Student: The target is small ribosomal subunit protein uS8 from unclassified Candidatus Saccharibacteria: MFDPIADMLTRIRNAAAVGKTWVDVPYSKPKAAIADVLTRHGYLRSYQVTDDDKPVVRLQLSEEDQPNPITQVHRVSKPGRRVYTPAEDIPTVLRGRGMVILSTSSGIMSGAQARQQGVGGEIMCKVW

The starting nanobody, numbered sequentially, is: QVQLVESGGGLVQAGGSLRLSCAASESNFSSFEFGWFRQAPGPEREFVATIGWSESTTYYRNSVKGRFTISRDNAKNTVYLQMNNMKPEDTAVYYCAAYERLSKRLLTGRVYWGQGTQVTVSS

Computed backbone of the complex, before any changes:
Amino acid sequence: MFDPIADMLTRIRNAAAVGKTWVDVPYSKPKAAIADVLTRHGYLRSYQVTDDDKPVVRLQLSEEDQPNPITQVHRVSKPGRRVYTPAEDIPTVLRGRGMVILSTSSGIMSGAQARQQGVGGEIMCKVW
Amino acid sequence: QVQLVESGGGLVQAGGSLRLSCAASESNFSSFEFGWFRQAPGPEREFVATIGWSESTTYYRNSVKGRFTISRDNAKNTVYLQMNNMKPEDTAVYYCAAYERLSKRLLTGRVYWGQGTQVTVSS
């Protein structure tokens, strides 16, 4: 079963591992929303959705010669096996040094934001 | 482009309080969301607190909830982190971050960082 979110996360992880400063992934609304959460939490420098026939999400990981802030990113919920959590059970990553990203009825957001809003959802990924 | 300058760091005894400030350069301060992050020696940078465009839209890492308060003063282009009941594990370099969504149509976002201010909590 194809998993476009897992594809995005794999591309980010591979680019970080070899010290690349940027990576492109094919556009989708969930991917852009994940990029936004990553940027807000300092795991990306920026993101941009290109304005063309086949748009991509252009992700800036780091400046040249600077360490990449992403150590790991793991897919949690998958098309063949979805993982959901109520707000009170949202997991922490590395005692709060990382984060989870949830898809909720109020949008894609960090676990910390979801917990504060009292919303649960689908656990998309963990990043640290 | 926005520039961020943190101040207010220093040495504090456990149980004490400290207030950090983050002054932002003049450029659409009210359109930014802000956060505080920290980095201790060895560990990676960790999230501390975030404040949205509205002063009431805040969220915190669990270990600081109830002890730390993030706030913003749009008139002074300044973000604050009030840190109470401080613990030795709060020792870190604290960074201010500003997040800007540059275009609604193009879905572009960017984060800017300050240079950091050292906070040390002695036991």

Tutor: All structures and outcomes here come from computation, not experiment.

Student: The first candidate makes E33→K and L107→G. In CDR1, E33 forms a salt bridge with target R40; in CDR3, L107 rests against target V49, their backbones hydrogen-bonded. What happens?

Tutor: It ranks far worse than the start, with no reliable pose. Lysine probably repels R40 and glycine gives up packing, but their effects can't be separated.

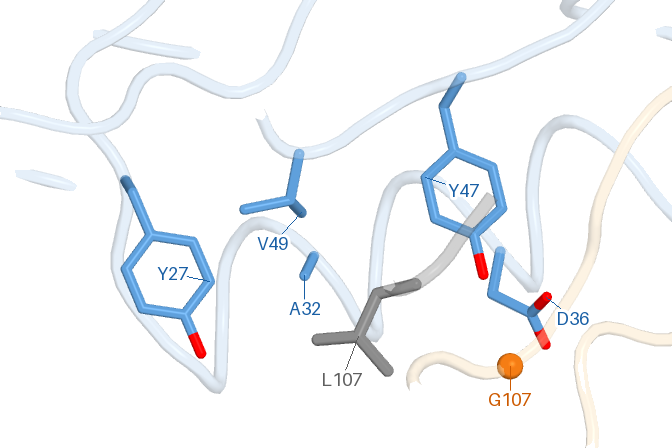
L107→G on the earlier pose, with the old residue gray, the new orange and target residues, including Y47 and V49, blue. Here and below, any dashes link polar atoms that lie close in one sampled model; only those that persist from model to model count as bonds in the text.

Student: What about G109→D and R110→F in CDR3? G109 shares a backbone hydrogen bond with target Y47, while R110 touches target S46, near the target's likewise positive R45.

Tutor: The modelled interface deteriorates sharply, leaving the binder's placement uncertain. Perhaps the closely paired backbones leave no room for a side chain at 109.

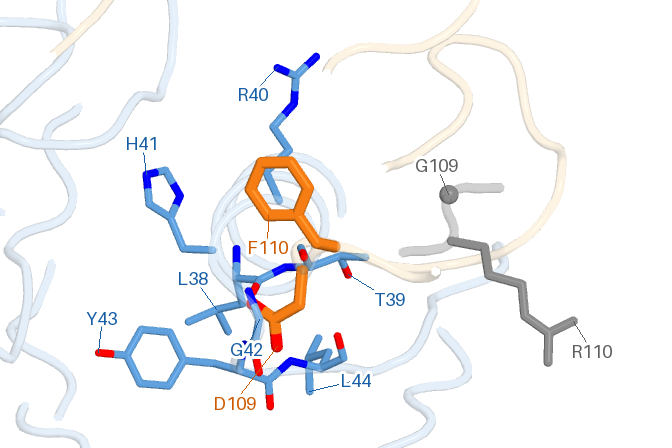
G109→D and R110→F on the earlier pose, with target residues L38 through L44.

Student: And Y99→L with R101→S, also in CDR3? Y99 hydrogen-bonds to target D36 and lies against target T39 and R40. R101 forms a salt bridge with that aspartate, though close to the positive R40.

Tutor: This underperforms badly in silico and yields no trustworthy pose. Removing both polar partners of D36 is a plausible cause.

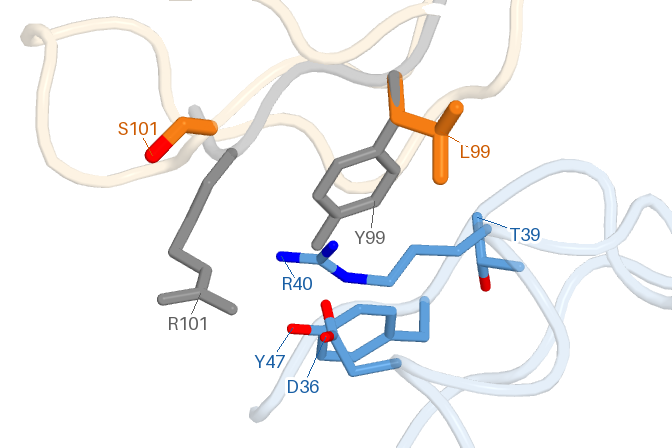
Y99→L and R101→S on the earlier pose, beside target D36, T39 and R40.

Student: Next come T108→F and V111→K in CDR3. T108 only grazes target Y47 and Q48. V111 nestles against target T39 and R45, pairing backbones with the latter.

Tutor: It ranks far worse, without a dependable pose. Lysine may bring unwelcome charge beside R45, or phenylalanine may be too bulky.

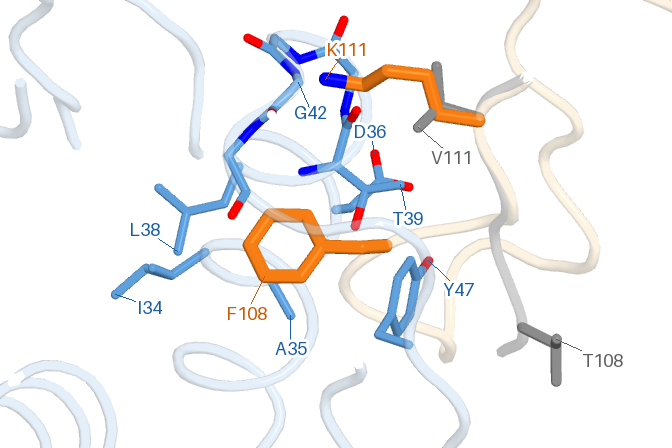
T108→F and V111→K on the earlier pose, with target T39, R40 and Y47.

Student: How about T108→S and R110→Q? That threonine brushes target Y47 and Q48, and the arginine meets target S46 near R45.

Tutor: The modelled interface improves, making this the running best. S108 settles against target Q48, and Q110 keeps the S46 contact. Binder T58 gains a backbone hydrogen bond to target Q116, and binder L106 reaches target A33 and D36. Binder Y59 loses its hydrogen bond to target Q113, and binder R105 its salt bridge to target D51. Neutral glutamine may relieve repulsion from R45, though either substitution could be responsible.

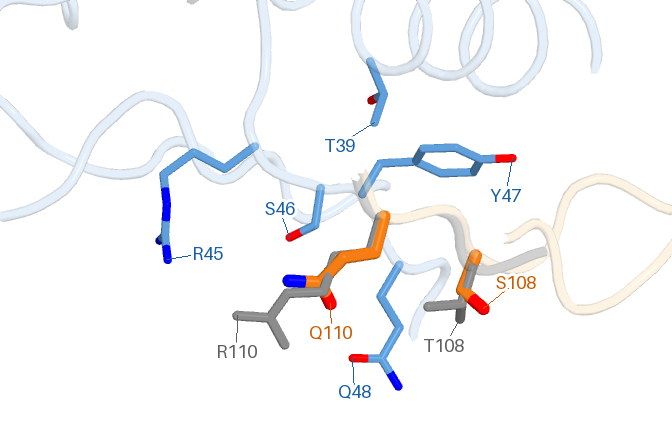
T108→S and R110→Q beside target R45, S46 and Q48.

Student: From there, what does Y99→H alone do to the tyrosine's site at target D36, T39 and R40?

Tutor: The candidate ranks far worse, and no clear pose emerges. The smaller, more polar ring probably can't reproduce tyrosine's reach and packing.

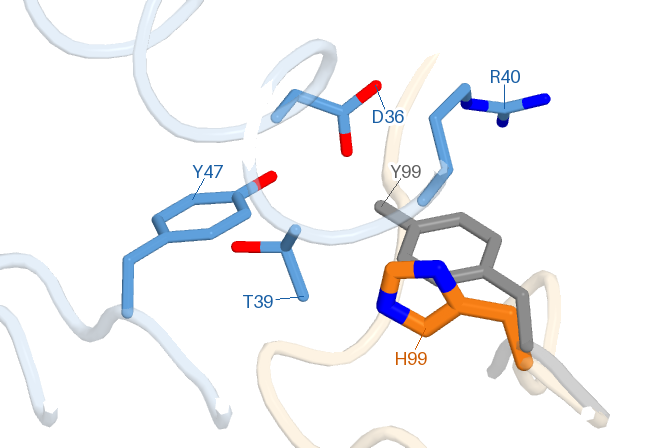
Y99→H on the earlier pose, near target D36, T39 and R40.

Student: And V111→I, where valine touches target T39 and R45?

Tutor: It outperforms the running best in silico and replaces it. I111 keeps those contacts and the backbone bond while reaching target R40, although binder L107 loses its packing against target V49. The extra carbon seems to fill spare room along the target helix.

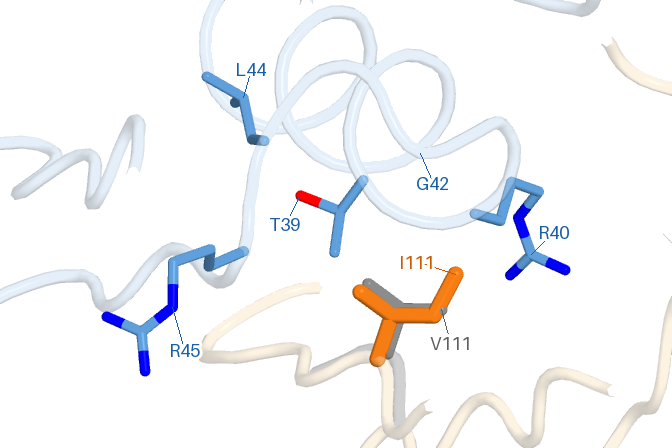
V111→I among target T39, R40 and R45.

Student: What of T58→G with Y99→F? In CDR2, T58's backbone bonds to target Q116; Y99 still engages target D36, T39 and R40.

Tutor: The modelled interface deteriorates greatly, and the pose is unresolved. Phenylalanine lacks the hydroxyl that bonds to D36, a likely cost, but glycine might also loosen CDR2.

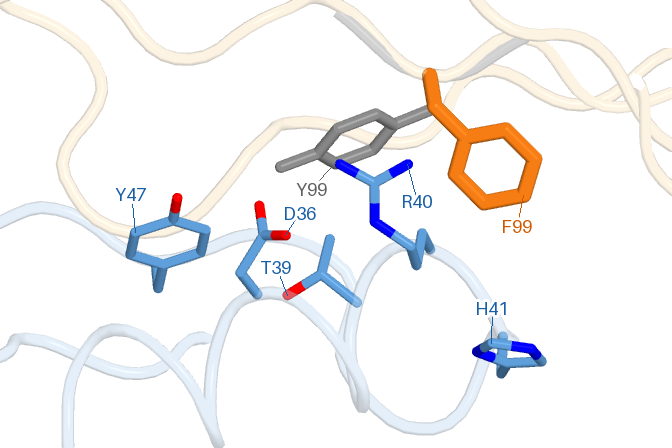
Y99→F on the earlier pose, facing target D36, T39 and R40.

Student: Suppose we have Y99→T and G109→M, changing residues that hydrogen-bond to target D36 and Y47, respectively.

Tutor: That ranks far worse, with no convincing placement. Threonine is probably too short to reach D36, and methionine may crowd the paired backbones.

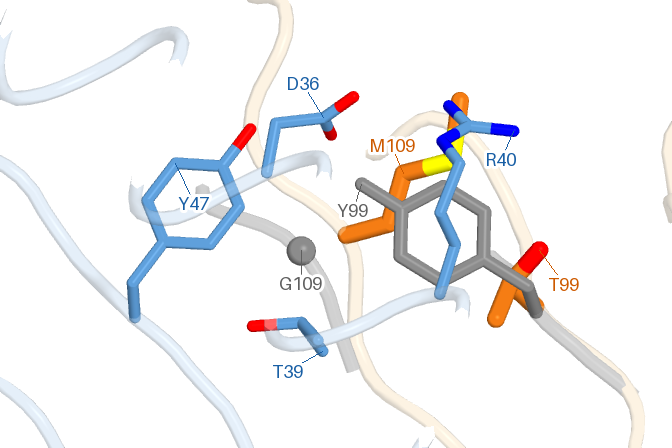
Y99→T and G109→M on the earlier pose, with target D36 and Y47.

Student: How does E33→N fare, replacing the salt-bridge partner of target R40?

Tutor: It underperforms heavily in silico, and the pose becomes unreliable. Even a neutral replacement does this alone, suggesting that glutamate's charge, and perhaps its length, matters.

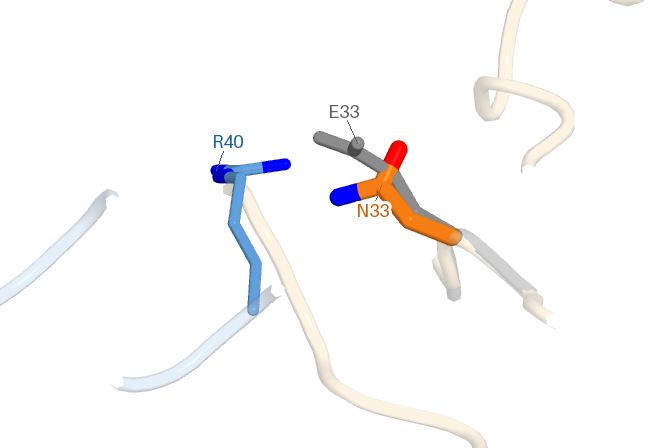
E33→N on the earlier pose, opposite target R40.

Student: And Y59→R with I111→V? In CDR2, Y59 now hydrogen-bonds to target H41 and leans on it and on target A112, Q113 and Q116. I111 touches target T39, R40 and R45.

Tutor: This ranks far worse, lacking a credible pose. Valine is compatible with the starting pose, so suspicion falls mainly on arginine, a flexible, charged substitute for a flat ring.

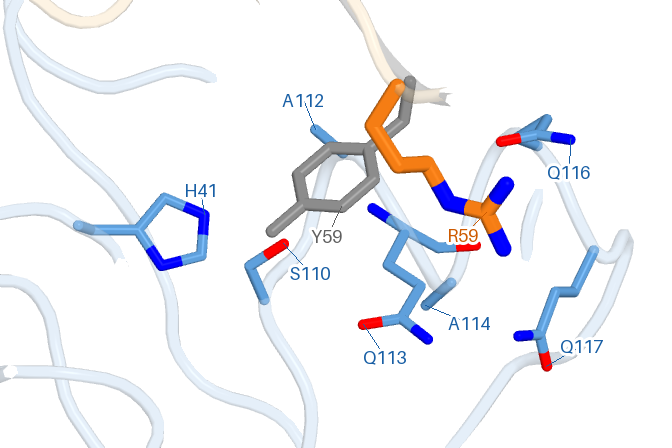
Y59→R on the earlier pose, near target H41, A112, Q113 and Q116.

Student: What about Y99→P and R101→H, at both partners of target D36?

Tutor: The modelled interface deteriorates severely, with no settled pose. Proline may distort the loop, while histidine, short and mostly neutral, is unlikely to preserve the salt bridge.

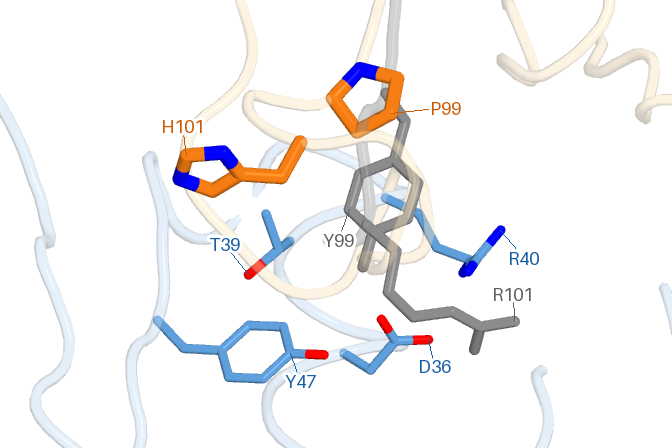
Y99→P and R101→H on the earlier pose, by target D36 and R40.

Student: Then F32→Y in CDR1 and E100→L in CDR3? Neither original residue touches the target consistently.

Tutor: The pair ranks better and joins the running best. Neither new residue makes steady contact either, so the contacts don't explain the gain.

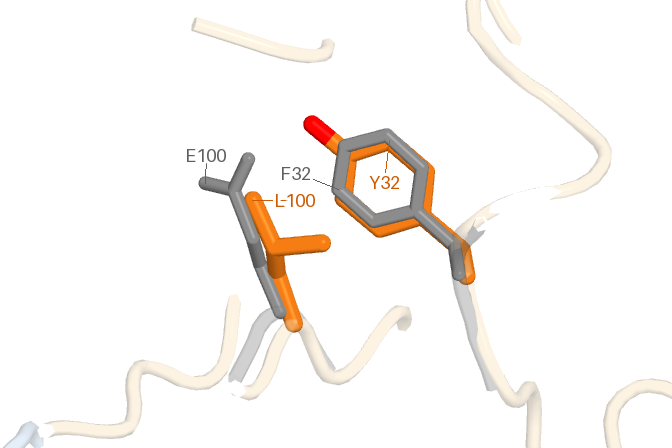
F32→Y and E100→L, with no target residue close enough to draw.

Student: How do Y99→S and I111→V do? Both original residues lie against target T39 and R40, with Y99 bonding to target D36 and I111 to target R45's backbone.

Tutor: They underperform by a wide margin in silico, leaving the pose in doubt. Serine, with a hydroxyl but no ring to extend it, is the likelier cause.

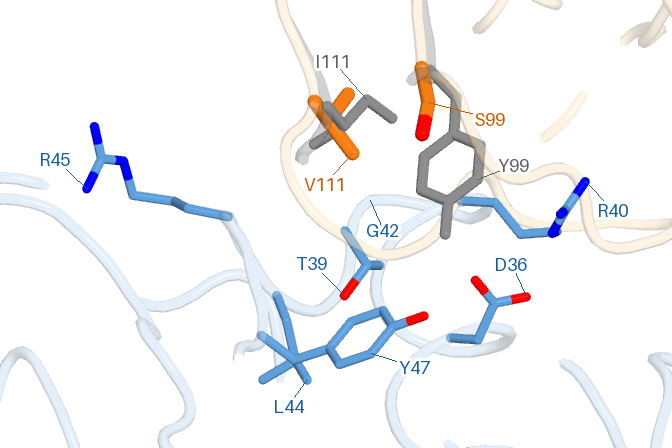
Y99→S and I111→V on the earlier pose, with target D36, T39, R40 and R45.

Student: And I111→H, where isoleucine fits against target T39, R40 and R45?

Tutor: It ranks worse, so isoleucine stays. H111 keeps the backbone bond, touches target T39 and G42 and hydrogen-bonds to T39's backbone, but no longer packs against either arginine. Binder Y59 gains a hydrogen bond to target Q117, while binder Q110 gains one to R45's backbone and leaves target S46. Nonpolar packing here seems worth more than added hydrogen bonds.

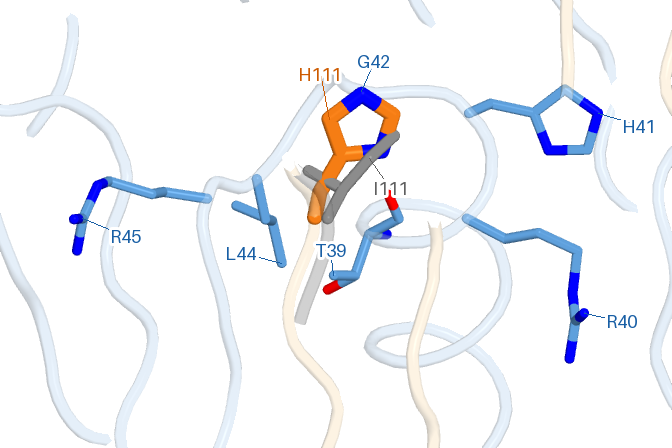
I111→H among target T39, R40, G42 and R45.

Student: Which design is best overall?

Tutor: The one carrying F32→Y, E100→L, T108→S, R110→Q and V111→I, which ranks far better than the start and has a confidently predicted interface: QVQLVESGGGLVQAGGSLRLSCAASESNFSSYEFGWFRQAPGPEREFVATIGWSESTTYYRNSVKGRFTISRDNAKNTVYLQMNNMKPEDTAVYYCAAYLRLSKRLLSGQIYWGQGTQVTVSS

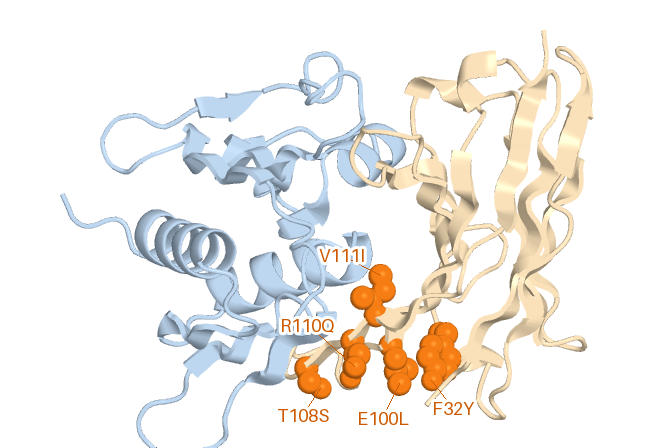
The final complex, with the target pale blue, the binder pale orange and side chains that differ from the start as orange spheres.

Student: So what does this target want from a binder?

Tutor: Against the target's D36, T39 and R40 helix, the predictions favor acidic E33, tyrosine at 99 and nonpolar I111, each supported by a single substitution. Paired substitutions point less firmly to positive R101, aromatic Y59, small S108 and neutral Q110, and to keeping L107 and G109, whose backbones pair with the target strand. Y32 and L100 are favored together, for unclear reasons. Framework contacts, such as F37 and F47 against target H41, remain untested.

The predictions argue against removing the binder's negative charge at 33, replacing Y99 or putting a polar residue at 111, and probably against adding a side chain at 109.